A minibinder against a DUF1018 domain-containing protein

The target was a DUF1018 domain-containing protein from Flavobacteriales, and the sequence used may represent one domain of it. The binder was a helical minibinder of 75 residues.

Target sequence: MKHSAQLHKKLYSLYKEKGLTDDRRELVLNFTDGRTNNSSELSTNEIISFISLLAGEKPKKKSPELNVKKLFHLCHLYGWKKFDAEKNKNVVDTEHLNEWLIKYGKYHKQLNDHTQQEINKVTVQFEMVVNKLLKAI

Starting binder sequence: SFSNFLKGFSKEEKKEKEKERKKEIKELKKLIKELFKKPSLESKIKLVQIGLIMQVDGYATLDEAIEILKEVKNN

Predicted complex (target, then binder):
């Protein structure tokens, strides 16, 4: 076991809270981009990052680029992505994300028109909406 | 909300837009029902995405989308 039982206990509690306990292996697989489906194979830094992503905690580093990465990471985790034939890979579905940001985001503008502080706020808003929808299913 | 979208339309146009909204919600409820039959991470993600899309397309608020999901789940 590469990390403390405390981290796994917290992770399992989060799965249960979000109704995702039976889905935990696929979530780990998505988080690692296909490397593993077993959280015990995550490094300490990986399991901390995964817990933070599921819990909606802010990144420890306050860099503006990290907060943009969190929003895109959440889009990938919850499948809000599309195949890009030009790049021959899946990318974040920025068309739907921008529509949501304009219509329902706190600042009603496209992703690229936000400041970093505004990105932080809409990331929290997106997490809240997804969590409410998850609780309803 | 859909009622705000309707502002500025004639009475006949409002009736047509509300009919289309109801038709779209009815079709989405069929898809939601099918997704609840085969629970998986993929189906849960698609259900969340449908809730988001109902808002984006203006057919429902978040609270209305939540109630639609709960209604179909319990039926």
């Amino acid at each position: 076991m590469k990390h403390s039982a405390q981290l796994h206990k917290k992770l399992y509690s989060l799965y249960k809270e979000k109704g995702l306990t039976d889905d935990r292996r696929e979530l780990v697989l998505n988080f690692t981009d296909g490397r593993t489906n077993n959280s015990s194979e995550l490094s300490t830094n990986e399991i901390i990052s995964f817990i933070s992503l599921l819990a909606g905690e802010k990144p420890k580093k306050k860099s503006p680029e990290l907060n943009v990465k969190k929003l895109f990471h959440l889009c990938h985790l919850y499948g809000w992505k599309k195949f890009d034939a030009e790049k021959n890979k899946n990318v974040v579905d920025t068309e739907h994300l921008n529509e949501w940001l304009i219509k329902y985001g706190k600042y009603h503008k496209q992703l690229n028109d936000h400041t970093q502080q505004e990105i932080n706020k809409v990331t929290v808003q997106f997490e809240m909406v997804v969590n409410k929808l998850l609780k309803a299913i | 909300s859909f009622s705000n979208f309707l502002k500025g339309f004639s009475k006949e146009e409002k009736k047509e837009k509300e009919k289309e909204r109801k038709k779209e919600i009815k079709e989405l409820k069929k898809l939601i029902k099918e997704l609840f039959k085969k629970p998986s991470l993929e189906s849960k993600i698609k259900l969340v995405q449908i809730g988001l899309i109902m808002q984006v397309d203006g057919y429902a608020t978040l609270d209305e989308a939540i109630e639609i999901l709960k209604e179909v789940k319990n039926n």

The site on the target was mostly helical. It included the aromatic residues Tyr78, Trp80, Trp100, Tyr104 and Phe126, and an aliphatic stretch near the C-terminus made of Val129, Val130, Leu133, Leu134, Ala136 and Ile137. His96, Glu99, Lys103 and Lys132 supplied polar and charged groups. The starting binder met this surface mainly through its helices 3 and 4.

Each trial mutated the best design so far and was compared with it. Binding was never measured, and all structures and outcomes described here were computed predictions.

Trial 1. The mutation Leu41Phe, in helix 3, neither raised nor lowered predicted affinity appreciably relative to the starting design. Leucine had rested against the target's Asp23, Glu26 and Leu27, with a backbone hydrogen bond to Asp23, and phenylalanine did the same. The larger ring apparently found nothing more to exploit on this partly acidic patch, and the starting design was kept.

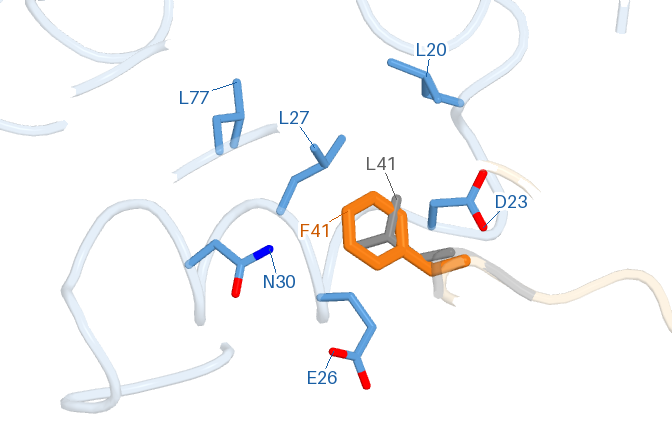
Leu41Phe beside target Leu20, Asp23, Glu26, Leu27, Asn30 and Leu77, with the old side chain gray, the new one orange and the target's residues blue. These views use one predicted model apiece and draw its polar contacts as dashes; a bond that most other predictions lack is treated as absent in the text.

Trial 2. Leu52Phe in helix 3 and Leu69Met in helix 4 gave a binder that roughly matched the best design so far in modelled affinity. Leu52 had contacted the target's Trp80, Phe126 and Leu133, and the phenyl ring added Trp100, Val129 and Val130. Leu69 had lain against target Ala136 and Ile137, whereas methionine only grazed Ala136. A gain may have offset a loss, or neither may have mattered much. Neither mutation was kept.

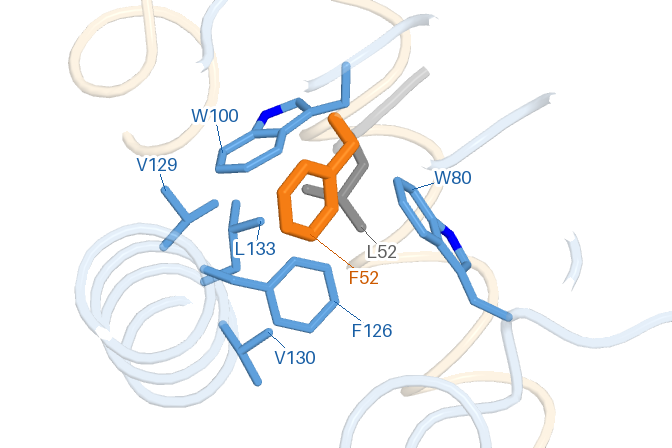
Leu52Phe among target Trp80, Trp100, Phe126, Val129, Val130 and Leu133.

Trial 3. It seemed that Gln49Pro with Leu52Met, both in helix 3, left predicted affinity lower. Gln49 had hydrogen-bonded to the backbone of the target's Tyr78 and Gly79, and Leu52 had occupied the neighbouring hydrophobic patch, but the variant could not be placed reliably. Proline lacks a backbone amide hydrogen and tends to disrupt helices, which made it a plausible cause, although its effect was not separated from that of methionine. Both were discarded.

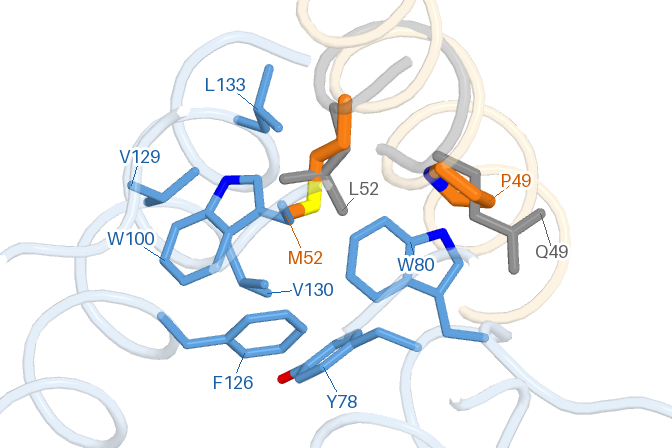
Leu52Met and Gln49Pro with target Tyr78, Trp80, Trp100, Phe126, Val129, Val130 and Leu133.

Trial 4. The mutation Gln55Met, in helix 3, raised predicted affinity. Like glutamine, methionine lay against the target's Tyr104 and made a backbone hydrogen bond to it, but it also reached Val129. A flexible nonpolar side chain probably suited this ring and aliphatic neighbour better than an amide did. Elsewhere, the backbone of binder Ala60 gained a hydrogen bond to target Tyr104, and binder Asp57 came close to the like-charged target Glu99. Binder Lys44 and Leu69 lost their packing against target Ile137, and Leu69 also withdrew from target Ala136. Met55 was carried forward.

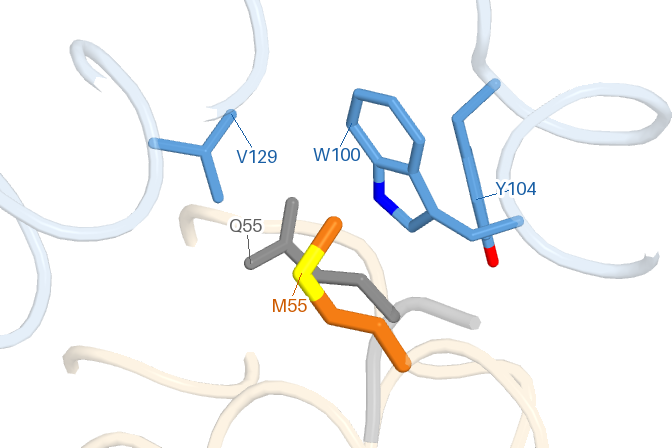
Gln55Met with target Trp100, Tyr104 and Val129, the old binder superimposed on the new pose.

Trial 5. With Leu41Lys, in helix 3, the binder was predicted to outperform the best design so far. Leu41 by now had no persistent contact with the target, and lysine made none either, although binder Lys44 regained its contact with target Ile137. Lysine may have suited an exposed position better than leucine, but direct contacts did not explain the gain. Lys41 was carried forward.

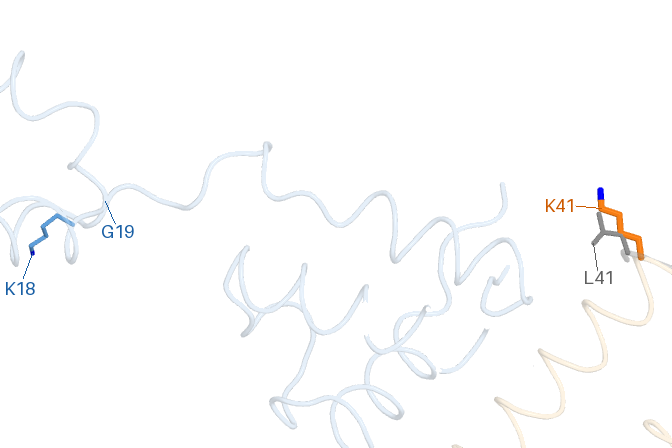
Leu41Lys with target Lys18 and Gly19.

Trial 6. Val56Phe in helix 3 and Tyr59Glu in the following loop appeared to leave computed affinity lower. Val56 had fitted against the target's Trp80, Glu99 and Trp100, with a backbone hydrogen bond to Lys103. Phenylalanine gave up Trp80 and that bond while reaching target His96 and Tyr104. Glu59 scarcely met target Lys103, against which tyrosine had rested, so the opposite charges yielded no salt bridge. Binder Leu52 also exchanged target Trp80 for Tyr78, and binder Met55 lost its packing against target Tyr104. The bulky ring may have displaced its neighbours, but either mutation could have been responsible, and both were dropped.

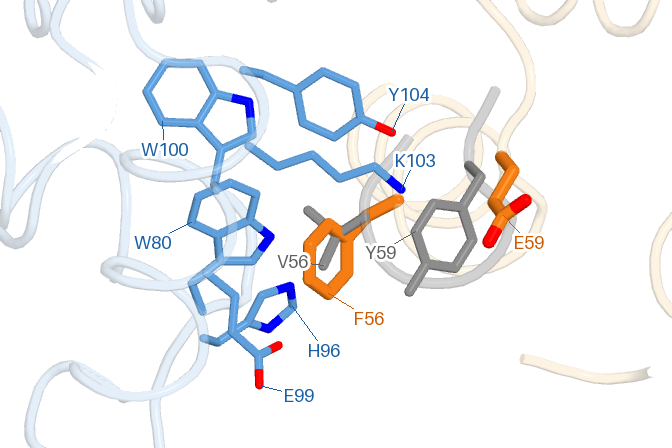
Val56Phe and Tyr59Glu with target Trp80, His96, Glu99, Trp100, Lys103 and Tyr104.

Trial 7. Val48Ala in helix 3, together with Lys73Asn in helix 4, lowered predicted affinity greatly. Val48 had nestled among the target's Tyr78, Val130, Leu133 and Leu134, of which alanine retained only Tyr78 and Leu134. Lys73 had hydrogen-bonded to the backbone of target Ile137, which asparagine merely brushed. Binder Leu52 picked up target Val130. An underfilled pocket and a missing hydrogen bond were both credible causes, and the pair was rejected.

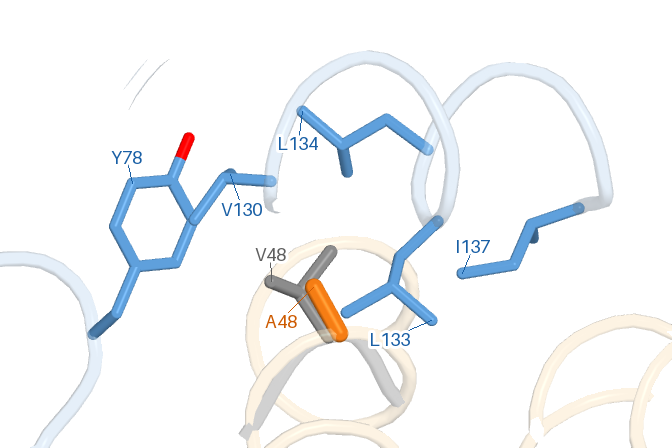
Val48Ala among target Tyr78, Val130, Leu133, Leu134 and Ile137.

Trial 8. The combination of Phe36Ala in helix 2 and Ile45Leu in helix 3 fell far short of the best design so far in modelled affinity. Phe36 had covered the target's Ile137, and alanine had no lasting contact. Ile45 had touched target Leu77 and Tyr78, whereas leucine touched only Tyr78. Binder Gln49 gained a hydrogen bond to the backbone of target Gly79. Lost nonpolar contact probably outweighed that bond, though the cost could not be divided between the mutations. Neither was kept.

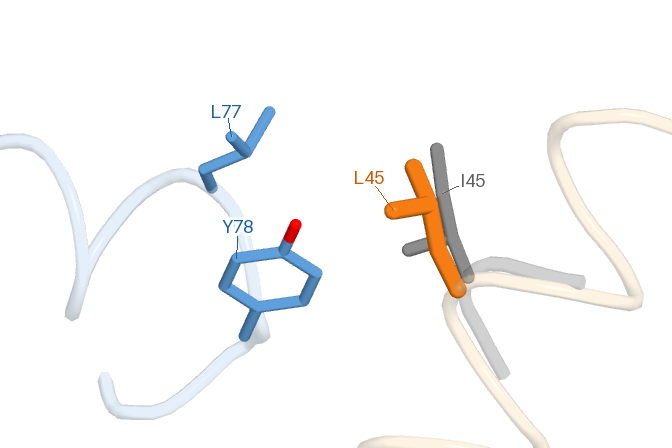
Ile45Leu beside target Leu77 and Tyr78.

Trial 9. It seemed that Lys14Arg in helix 2, with Tyr59Asn in the loop, left predicted affinity higher. Neither lysine nor arginine at position 14 engaged the target consistently. Tyr59 had leaned on the target's Lys103, and asparagine instead formed a hydrogen bond with it, an interaction for which its amide oxygen is well suited. That bond was the more visible explanation, but neither mutation was tried alone. Both were carried forward.

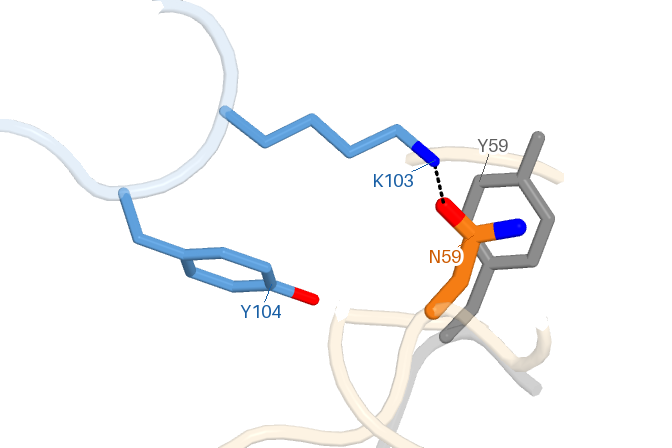
Tyr59Asn with target Lys103 and Tyr104, the old binder superimposed on the new pose.

Trial 10. The mutation Met55Lys, in helix 3, lowered predicted affinity sharply. Methionine had spanned the target's Tyr104 and Val129, and with lysine no dependable bound arrangement emerged. The two side chains are similarly long and flexible, so the likely difficulty was the cost of drawing a charge out of water onto a nonpolar surface. Met55 stayed.

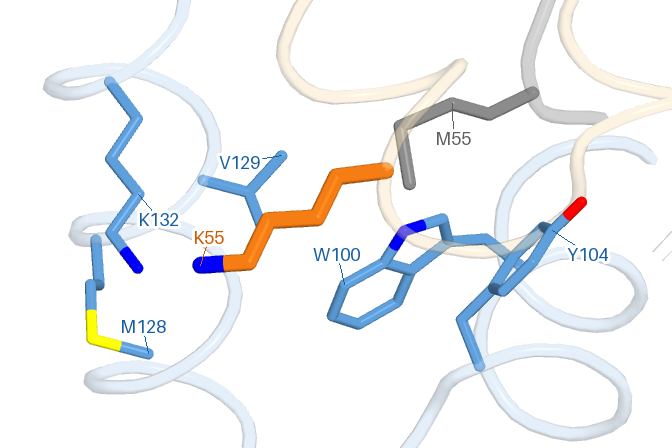
Met55Lys with target Trp100, Tyr104, Met128, Val129 and Lys132, the variant superimposed on the earlier design's pose.

Trial 11. With Ile45Lys and Met55Gln, both in helix 3, the binder was predicted to underperform the best design so far. Lys45 lay against the target's Tyr78, as isoleucine had. Gln55 preserved both interactions with target Tyr104 but lost Val129. This undid the favorable mutation of trial 4 and probably accounted for at least part of the decline, leaving the role of Lys45 uncertain. Both were discarded.

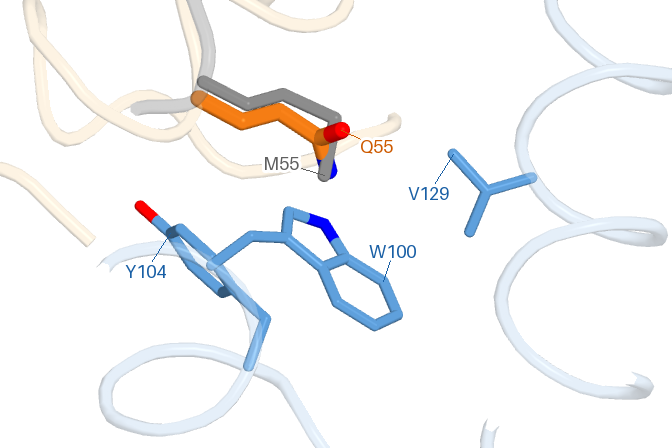
Met55Gln with target Trp100, Tyr104 and Val129.

Trial 12. Val48Ala with Met55Gln, both in helix 3, appeared to leave computed affinity far lower. Of valine's partners on the target, alanine kept only Leu134, and Gln55 again failed to reach target Val129. Binder Lys73 lost its hydrogen bond to target Ile137. A new salt bridge from binder Asp63 to target Lys132 and a contact from binder Leu52 to target Val130 did not make up the difference. Both variants containing Ala48 had now fared very poorly, which suggested that the pocket needed filling, although each carried a second mutation. The pair was rejected.

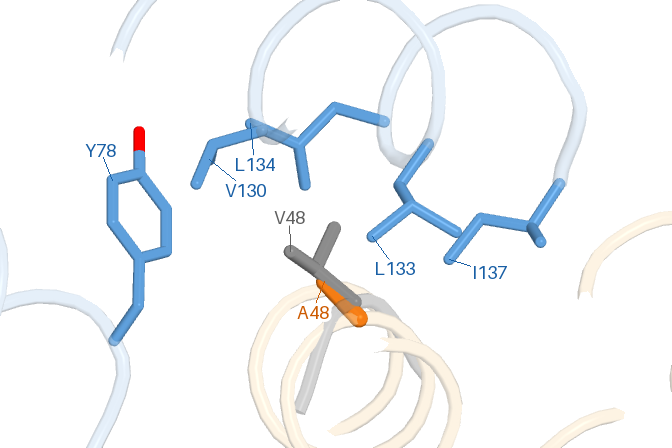
Val48Ala with target Tyr78, Val130, Leu133, Leu134 and Ile137.

Trial 13. Asp57Ser in helix 3, together with Lys70Tyr in helix 4, lowered predicted affinity. Asp57 had hydrogen-bonded to the target's His96 while lying near its Glu99. Serine removed that pairing of like charges but hardly reached His96. Tyr70 only skimmed target Ala136, on which lysine had rested. The lost interactions may have been worth more than any relief from repulsion, though their shares were unknown. Neither mutation was kept.

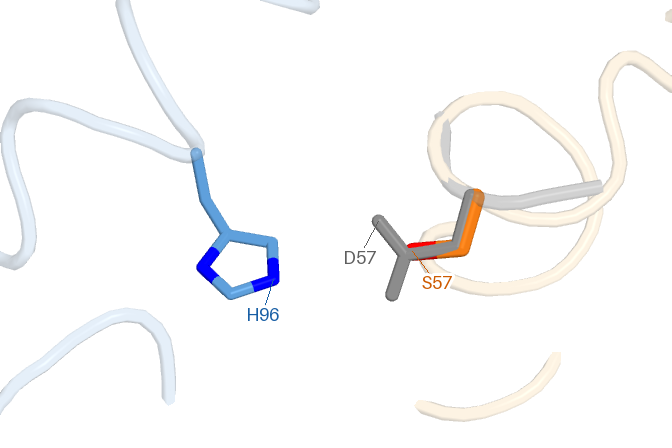
Asp57Ser beside target His96.

Trial 14. The binder bearing Val48Leu, in helix 3, stood far below the best design so far in modelled affinity. Leucine met the same target residues as valine, namely Tyr78, Val130, Leu133 and Leu134, so the contacts alone did not explain the result. Taken with the alanine variants, it suggested a pocket sensitive to size and shape, in which the compact, beta-branched valine fitted better than a shorter or longer side chain. Val48 stayed.

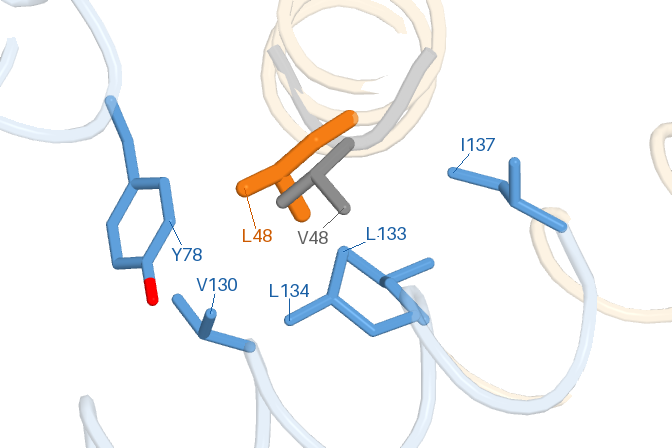
Val48Leu among target Tyr78, Val130, Leu133, Leu134 and Ile137.

Trial 15. It seemed that Leu69Ile, in helix 4, left predicted affinity about where it was. Both isomers made only glancing contact with the target's Leu133 and Ile137. Branching presumably mattered little at so loosely engaged a position, and Leu69 was retained.

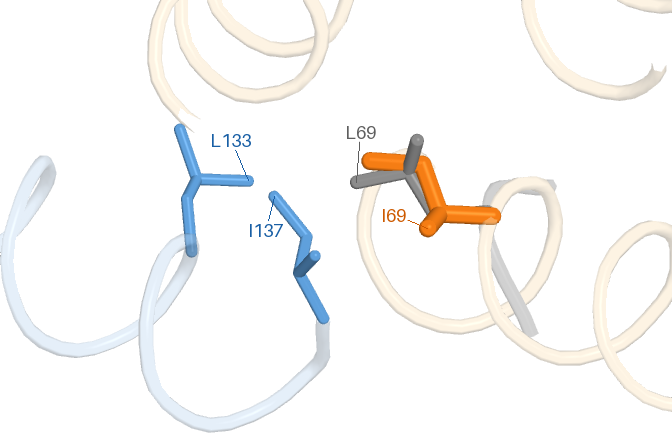
Leu69Ile with target Leu133 and Ile137, the old binder superimposed on the new pose.

Trial 16. The mutation Ile45Thr, in helix 3, made little difference to predicted affinity. Threonine, smaller and more polar but also beta-branched, preserved the contact with the target's Tyr78. Leucine and lysine had preserved it too, in variants that fared worse but carried other mutations. The position thus appeared not to require the full hydrophobic bulk of isoleucine. Ile45 was retained.

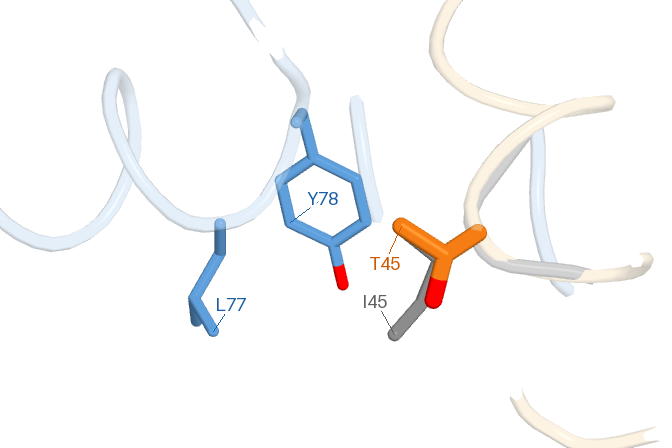
Ile45Thr with target Leu77 and Tyr78, the old binder superimposed on the new pose.

Trial 17. With Ile66Val, in helix 4, the binder approximately equalled the best design so far in computed affinity. Valine still lay against the target's Lys132 and Ala136, so the extra carbon of isoleucine seemed dispensable. Binder Asp63 gained a salt bridge to target Lys132, and binder Leu69 reached target Ala136, without evident net benefit. Ile66 was retained.

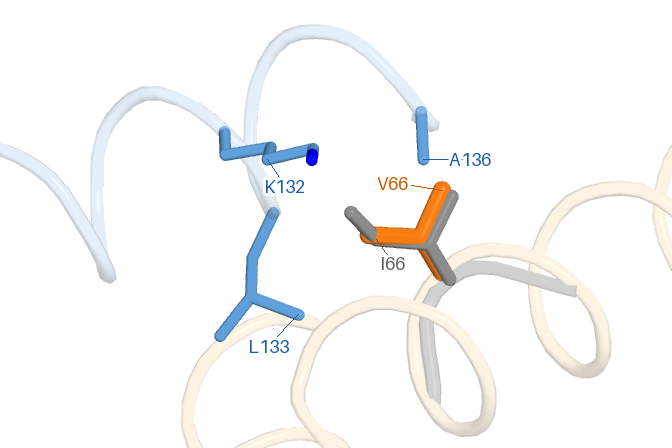
Ile66Val with target Lys132, Leu133 and Ala136, the old binder superimposed on the new pose.

Trial 18. Leu52Lys, in helix 3, appeared to leave predicted affinity far lower. Leucine had sat among the target's Tyr78, Trp80, Phe126 and Leu133, and the lysine variant gave no trustworthy model of the complex. As at position 55, the probable cause was a charge placed in hydrophobic surroundings. Leu52 stayed.

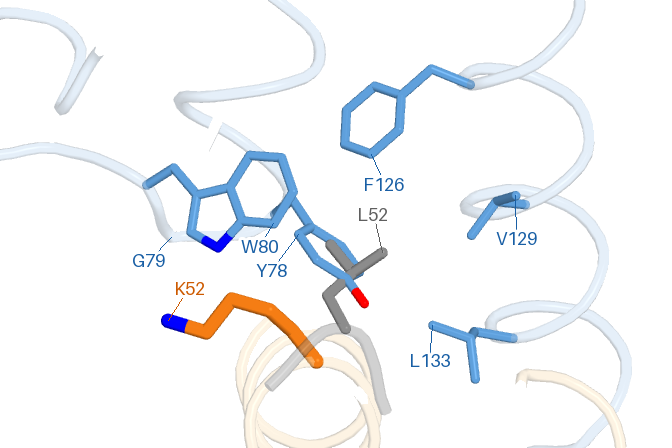
Leu52Lys with target Tyr78, Gly79, Trp80, Phe126, Val129 and Leu133.

The best design overall was that of trial 9, which carried Lys14Arg, Leu41Lys, Gln55Met and Tyr59Asn. It was predicted to bind far better than the starting design, and its interface was modelled with confidence.

Final binder sequence: SFSNFLKGFSKEERKEKEKERKKEIKELKKLIKELFKKPSKESKIKLVQIGLIMMVDGNATLDEAIEILKEVKNN

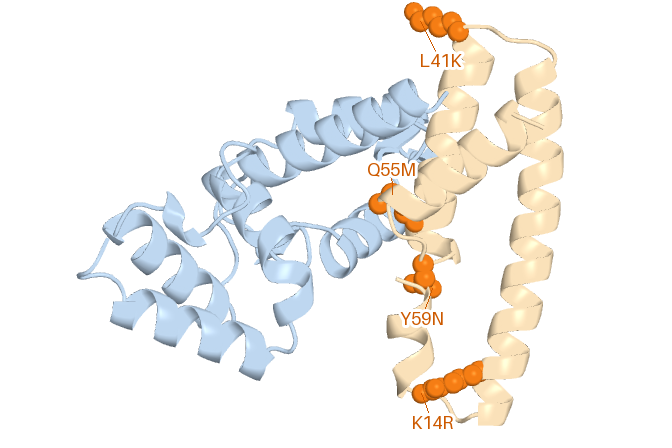
The whole final complex, with the target pale blue, the binder pale orange and the side chains that differ from the start shown as orange spheres.

Against this target, the predictions favored a closely fitted nonpolar face on binder helix 3. This meant valine at position 48, against target Tyr78, Val130, Leu133 and Leu134; a hydrophobic residue such as leucine at 52, against target Trp80 and Phe126; and methionine at 55, spanning target Tyr104 and Val129. Paired mutations gave less certain support to a compact valine at 56, a phenyl ring at 36 over target Ile137, and lysine at 70. The same caution applied to the surrounding hydrogen bonds, from binder Asp57, Asn59 and Lys73 to target His96, Lys103 and the Ile137 backbone, respectively. Lysine was favored over leucine at binder position 41, outside the final interface, while positions 45, 66 and 69 tolerated threonine, valine and isoleucine, respectively. The predictions disfavored lysine at 52 or 55, glutamine at 55 and leucine at 48, and probably also alanine at 48 and proline within helix 3.